# Nanobody substitutions against a Roadblock/LC7 domain-containing protein

The target was a Roadblock/LC7 domain-containing protein: MSSLDVALGDTLKTQGIGGAALLDAVTGLSYGELGDVSGSQDACDIADIARTRLHQAGAEGDLESVIVTTATRHLVTLQVERTGDPLLLCATVDRDRTNITWALRDLAQHADDLLR

The starting nanobody, numbered sequentially along the chain, was: DVQLVESGGGLVQPGGSLRLSCAASGRTSSIKAMGWFRQAPGKAREFVVAISRLGRTRDAVSLEGRFTISRDNAKNTVYLQINSLRPEDTAVYYCASLRRGRSSGSITEDGGGYWGQGTLVTVSS

This is the structural model for those sequences.
Amino acid sequence: MSSLDVALGDTLKTQGIGGAALLDAVTGLSYGELGDVSGSQDACDIADIARTRLHQAGAEGDLESVIVTTATRHLVTLQVERTGDPLLLCATVDRDRTNITWALRDLAQHADDLLR
Amino acid sequence: DVQLVESGGGLVQPGGSLRLSCAASGRTSSIKAMGWFRQAPGKAREFVVAISRLGRTRDAVSLEGRFTISRDNAKNTVYLQINSLRPEDTAVYYCASLRRGRSSGSITEDGGGYWGQGTLVTVSS
Repeated sequence: MSSLDVALGDTLKTQGIGGAALLDAVTGLSYGELGDVSGSQDACDIADIARTRLHQAGAEGDLESVIVTTATRHLVTLQVERTGDPLLLCATVDRDRTNITWALRDLAQHADDLLR
Repeated sequence: DVQLVESGGGLVQPGGSLRLSCAASGRTSSIKAMGWFRQAPGKAREFVVAISRLGRTRDAVSLEGRFTISRDNAKNTVYLQINSLRPEDTAVYYCASLRRGRSSGSITEDGGGYWGQGTLVTVSS
């Protein structure tokens, strides 16, 4: 069992998080996934579009996250880094079972553990 | 299905440059990222460089920036510019569409979906 599988499992222990995946930010290739990751297929493209549009608008700083909210879920994409490699941590969050602000903070904390 | 056709390989002298092309045809709307790999004689196929649909690139650090990928979406074509060629760059170069990757933070051969037939680059004086 890889340390990534364990760390993704720990992420799913958070109430309301139904799935998580770690992706390469350039290619969208999956390094690992657990649970419901149906929203992660387009995460790389969505992040690229967001980053491009922020740059065109003159926004300072790098993209941190993208949240796509549907009637039932938040599809969260968090930009992270591992030894200089740009990565995306993606999660599906059930809107009825958690607060998005709390879920984001928890995902950010798990990202530190995933990248050690 | 997607078909990938590489071209532009050949014999070049050390220190020279070469530009490879990869034309994609078929159901190209399903292609997300494209990449180049190479296989030297007696070695495993290794990652060289990749480009996303919107133009972000990632290269293998060991290649010291000598390999530059670009794409022309109107022509469904990606290019590989190879500069300051060395004899150790001699290999068959493969274009690939990129899909699921494996392992901890590296793009490997397992990340390729559709592959071209390859084009040979020989660097020799």

Every judgment of binding here, like every structure, came from computation rather than experiment.

## CDR3 along the target's Leu29 to Tyr31 strand

In round 1, S103R was predicted to be unfavorable for binding, so the starting design remained the incumbent. Binder Ser103 had only grazed target Tyr31, and the arginine variant could not be placed reliably on the target. A long, charged side chain may have been hard to accommodate there.

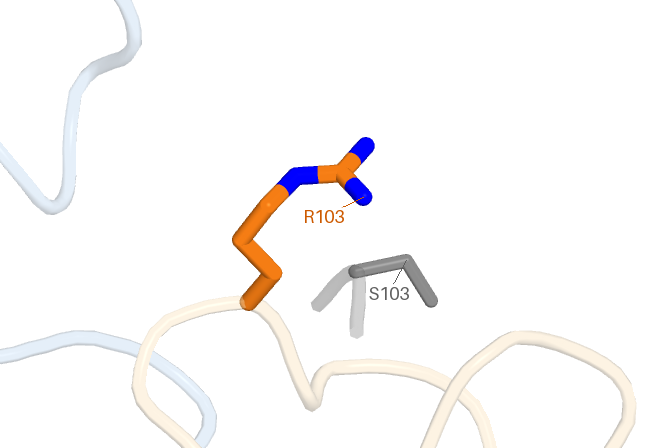
S103R, with no target residue near enough to draw; close-ups show the old side chain in gray, the new one in orange and target residues in blue. Only one of the repeated predictions is pictured each time, with dashes for its possible hydrogen bonds; the text counts only contacts that most of the models share.

For the G105F variant in round 2, modelled binding deteriorated. Binder Gly105 had lightly touched target Tyr31 and Arg82, and no dependable pose emerged with phenylalanine. The ring may have lacked room, or the loop may have needed glycine's backbone freedom.

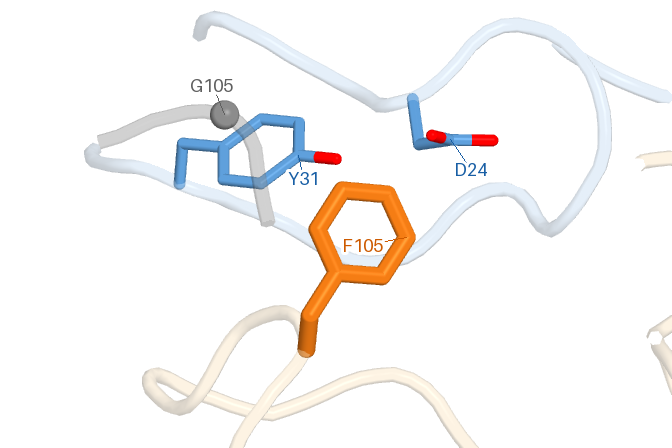
G105F laid onto the incumbent's pose, with target Asp24 and Tyr31.

As a result of G105S in round 3, predicted affinity was lost. Even serine left the docking uncertain. With both a small and a large replacement faring worse, the likelier inference was that the loop depended on glycine itself.

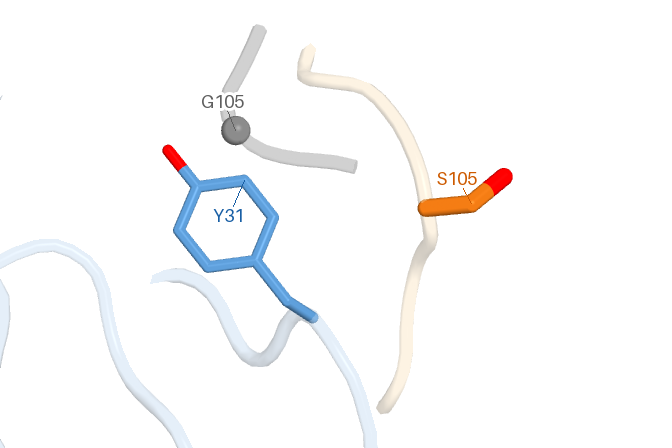
G105S laid onto the incumbent's pose, beside target Tyr31.

Round 4's R99E was computed to be unfavorable. Binder Arg99 had only brushed target Leu29, and the variant's placement was unclear, so the contacts did not explain the cost of reversing this charge.

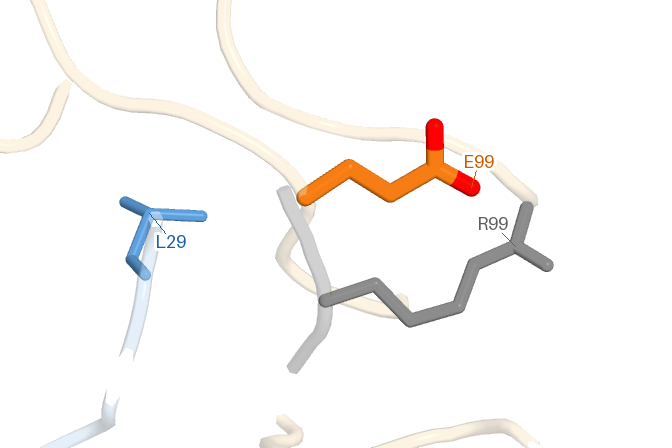
R99E beside target Leu29.

With G101D in round 5, binding was predicted to weaken. Binder Gly101 had lain just within reach of target Leu29 and Ser30, whereas the variant had no trustworthy pose. Aspartate could have restricted the loop or crowded its approach to the strand.

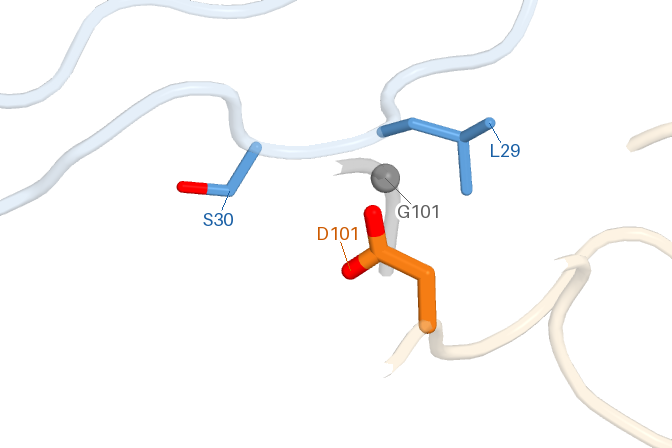
G101D laid onto the incumbent's pose, with target Leu29 and Ser30.

## CDR2 and CDR3 around the target's Asp48 helix and Val26 loop

R53E, in round 6, cost predicted affinity. Binder Arg53 in CDR2 had formed a salt bridge with target Asp45. The variant's geometry was unresolved, but glutamate would presumably have turned that attraction into repulsion.

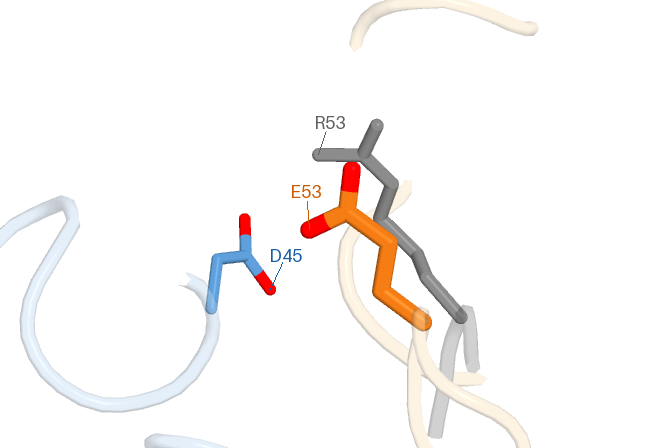
R53E laid onto the incumbent's pose, with target Asp45.

In round 7, T57V was unfavorable for modelled binding. Binder Thr57 had made only glancing contact with target Val26. Swapping its hydroxyl for a methyl left no reliable complex, for reasons that this faint contact did not reveal.

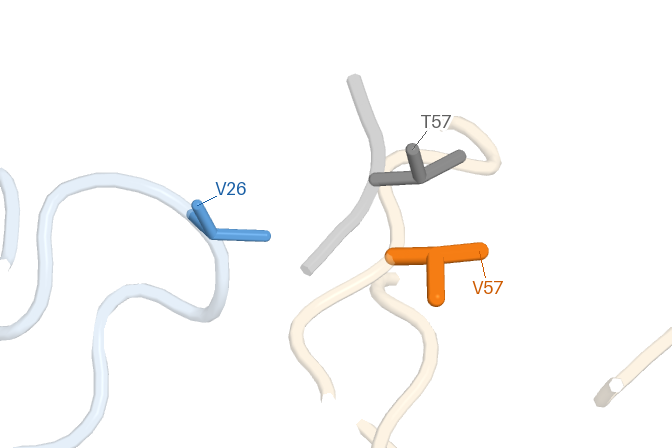
T57V next to target Val26.

For round 8's S106W variant, predicted binding deteriorated. Binder Ser106 in CDR3 had skimmed target Tyr31. A tryptophan can stack against tyrosine, but this variant could not be positioned with confidence, perhaps because the ring was too bulky.

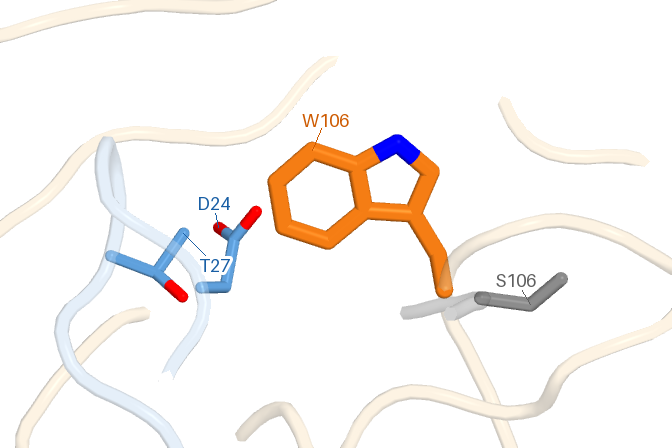
S106W with target Asp24 and Thr27.

As a result of L54I in round 9, computed affinity fell. Binder Leu54 had rested against Asp48 and Ile49 on the target helix, and the variant's pose was uncertain. Isoleucine is similarly hydrophobic but branches nearer the backbone, which suggested that shape mattered.

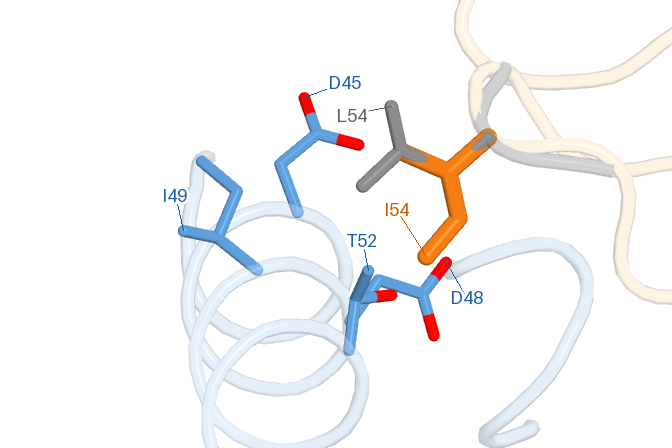
L54I laid onto the incumbent's pose, with target Asp45, Asp48, Ile49 and Thr52.

R56K was predicted to be unfavorable in round 10. Binder Arg56 had packed against target Val26, Asp48 and Arg51, forming a salt bridge with Asp48 despite the like charge of Arg51 nearby. Lysine kept the charge but gave no convincing pose, so arginine's reach or flat guanidinium group may have been important.

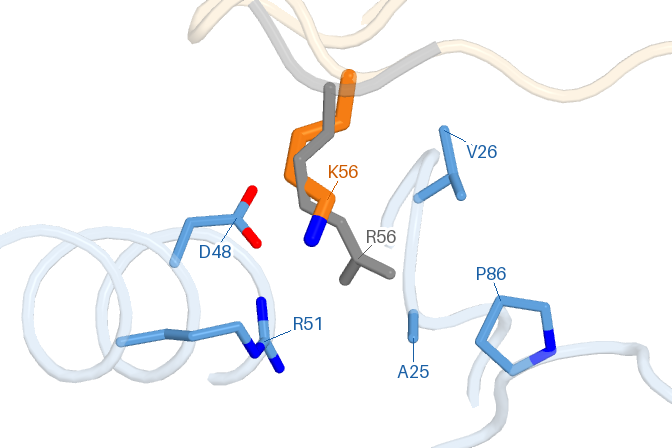
R56K among target Ala25, Val26, Asp48, Arg51 and Pro86.

## Around target Val26, Thr27 and the adjoining strand

For the L98F variant in round 11, predicted binding improved greatly, and it became the incumbent. Like leucine before it, Phe98 in the binder's CDR3 lay against target Thr27 and Leu29. The broader, more rigid ring plausibly covered that patch better.

CDR2 contacts shifted too. Binder Arg56 lost its salt bridge with target Asp48 and gained a hydrogen bond to target Gln79. Binder Arg58 gave up a hydrogen bond to target Tyr31 and settled against target Asp85 and Pro86. Some of the benefit may therefore have come from how the whole nanobody sat.

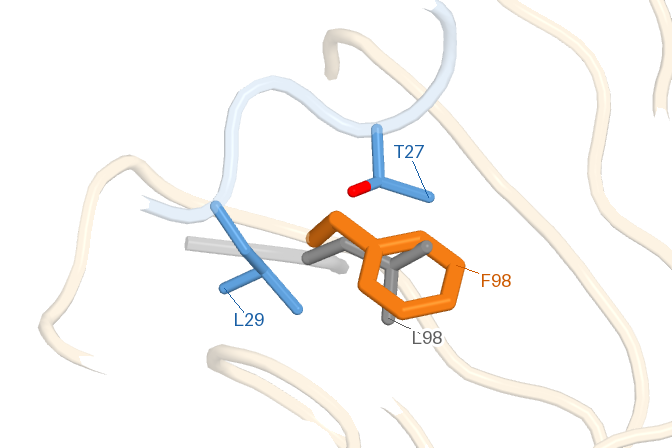
L98F with target Thr27 and Leu29.

When round 12 added S52Y to this incumbent, much predicted affinity was lost. Binder Ser52 had nestled against target Val26 while hydrogen bonding to target Asp48. The variant could not be docked reliably, probably because tyrosine overfilled a space suited to a small polar residue.

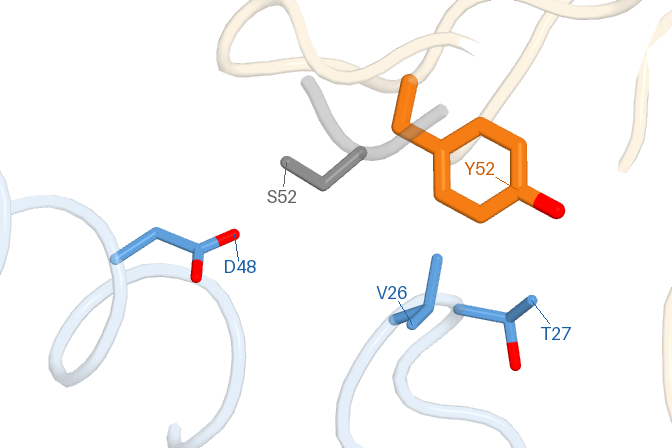
S52Y with target Val26, Thr27 and Asp48.

In round 13, R102Y was strongly unfavorable for computed binding. In the incumbent, binder Arg102 had formed a salt bridge with target Asp5 and lain across target Tyr31 and Gly32. No credible pose remained with tyrosine, suggesting that a neutral ring could not stand in for the charge pairing.

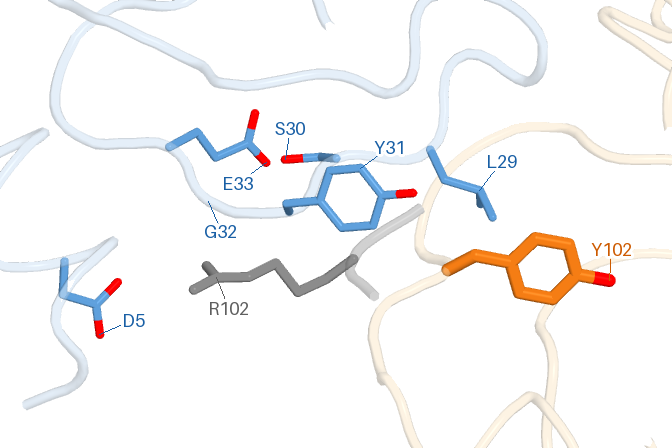
R102Y laid onto the incumbent's pose, with target Asp5 and Leu29 through Glu33.

## The CDR2 face

For round 14's R58K variant, modelled binding worsened. Binder Lys58 kept arginine's salt bridges with target Asp24 and Asp85 and its contact with Val26, but no longer packed against Asp85 and Pro86. In CDR3, binder Arg100 exchanged contacts with target Leu23 and Ser40 for one with Gln41, and binder Arg102 lost its packing against target Tyr31. As at position 56, charge alone appeared insufficient.

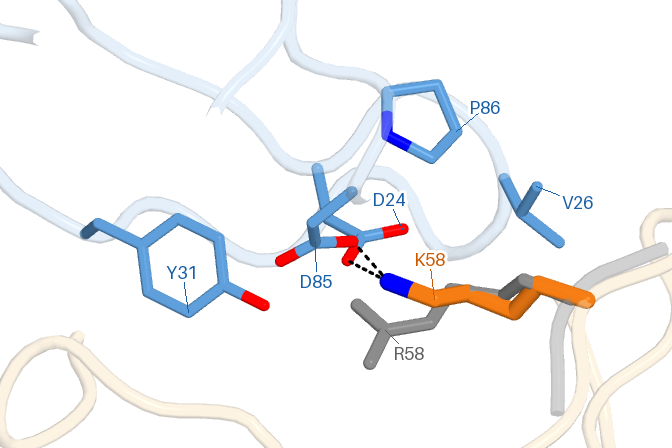
R58K with target Asp24, Val26, Tyr31, Asp85 and Pro86.

Round 15 brought back L54I, now alongside Phe98, and predicted affinity dropped sharply. Binder Ile54 leaned on target Thr52 instead of Asp48 and Ile49. Binder Arg58 regained its hydrogen bond to target Tyr31, but binder Ala33, Ser52 and Arg53 lost their respective interactions with target Thr27, Asp48 and Asp45. Moving one branch point apparently changed how CDR2 met the helix, in keeping with round 9.

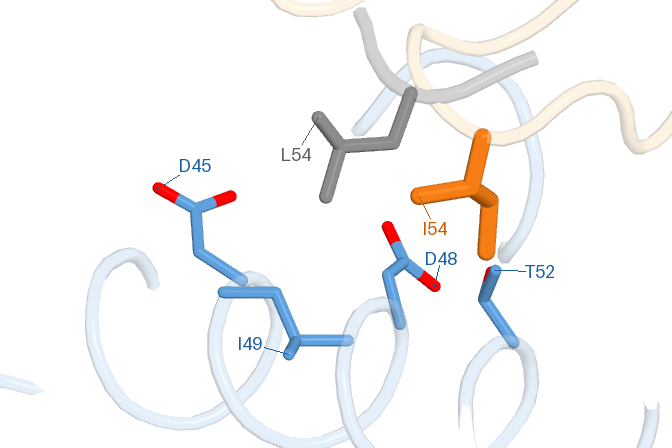
L54I with target Asp45, Asp48, Ile49 and Thr52.

T57V, repeated on the Phe98 incumbent in round 16, was again predicted to be unfavorable. Valine grazed target Val26 just as threonine had. Elsewhere, salt bridges from binder Arg53 to target Asp45 and from binder Arg100 to target Glu33 disappeared, as did Arg100's packing against target Leu23. Binder Lys32 and Arg100 paired with Asp45 instead, and Arg100 also reached target Asp42. This reshuffling offered no clear explanation for the loss.

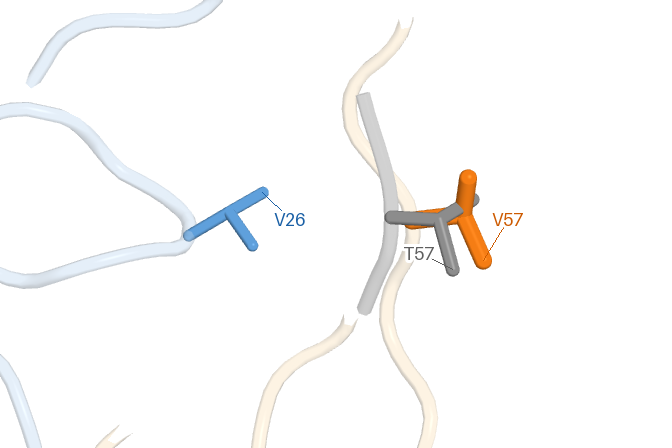
T57V beside target Val26.

## CDR3 beside target Leu29

For the G111D variant in round 17, predicted binding improved, making it the incumbent. Binder Gly111 had made no steady contact, whereas Asp111 rested against target Leu29, with no salt bridge to the target. Binder Lys32 gained a salt bridge with target Asp45, and binder Arg102 and Ser103 gained packing against target Glu33 and Leu29, respectively. In exchange, binder Phe98 left Leu29, and binder Arg100 lost target Leu23 and Glu33.

Aspartate is no natural partner for leucine, so the benefit may have been indirect, with the replacement of a flexible glycine steadying CDR3 against the strand.

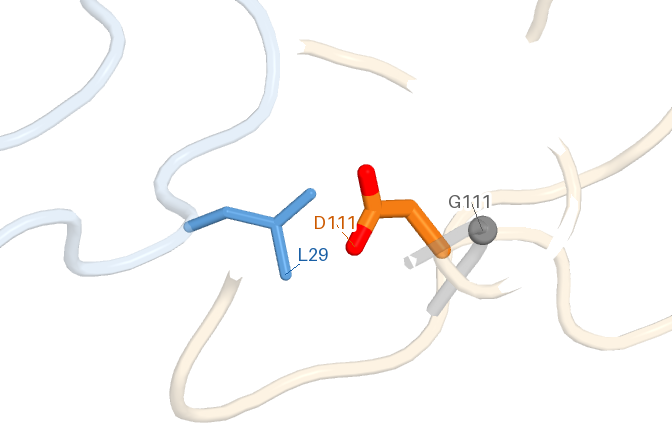
G111D beside target Leu29.

## The interface as a whole

The best design overall carried L98F/G111D. It was predicted to bind far better than the start, although its modelled interface was only moderately confident.

Its sequence was: DVQLVESGGGLVQPGGSLRLSCAASGRTSSIKAMGWFRQAPGKAREFVVAISRLGRTRDAVSLEGRFTISRDNAKNTVYLQINSLRPEDTAVYYCASFRRGRSSGSITEDDGGYWGQGTLVTVSS

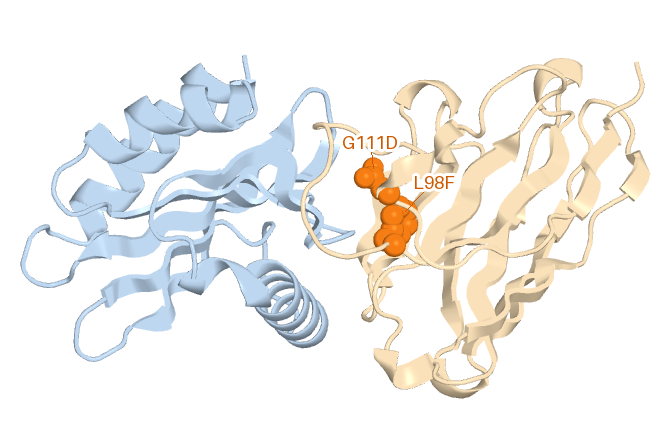
The final complex, with the target in pale blue, the binder in pale orange and the L98F/G111D side chains as orange spheres.

The predictions favored a binder that covered the target's Val26, Thr27 and Leu29 and met the surrounding acidic residues with positive charges. At the center, that meant phenylalanine rather than leucine at binder position 98, joined by binder Ala33 on Thr27, with binder Ser103 and Asp111 on Leu29. Around them, binder Lys32 paired with target Asp45, binder Arg58 with target Asp24 and Asp85, and binder Arg102 with target Asp5 and Glu33.

In CDR2, the predictions preferred a small hydrogen-bonding serine at 52, leucine's particular shape at 54, threonine at 57, and arginine over lysine at 56 and 58. In CDR3 they preferred Gly101, Ser103 and Gly105, which bonded through their backbones in the best design, the first two to target Ser30 and the last to target Arg82.

The changes to avoid, on these predictions, were added bulk at binder positions 52, 101, 103, 105 and 106, charge reversal at 53 or 99, and loss of the arginine at 102. Conservative substitutions in CDR2 also deserved caution, since every one tried weakened modelled binding.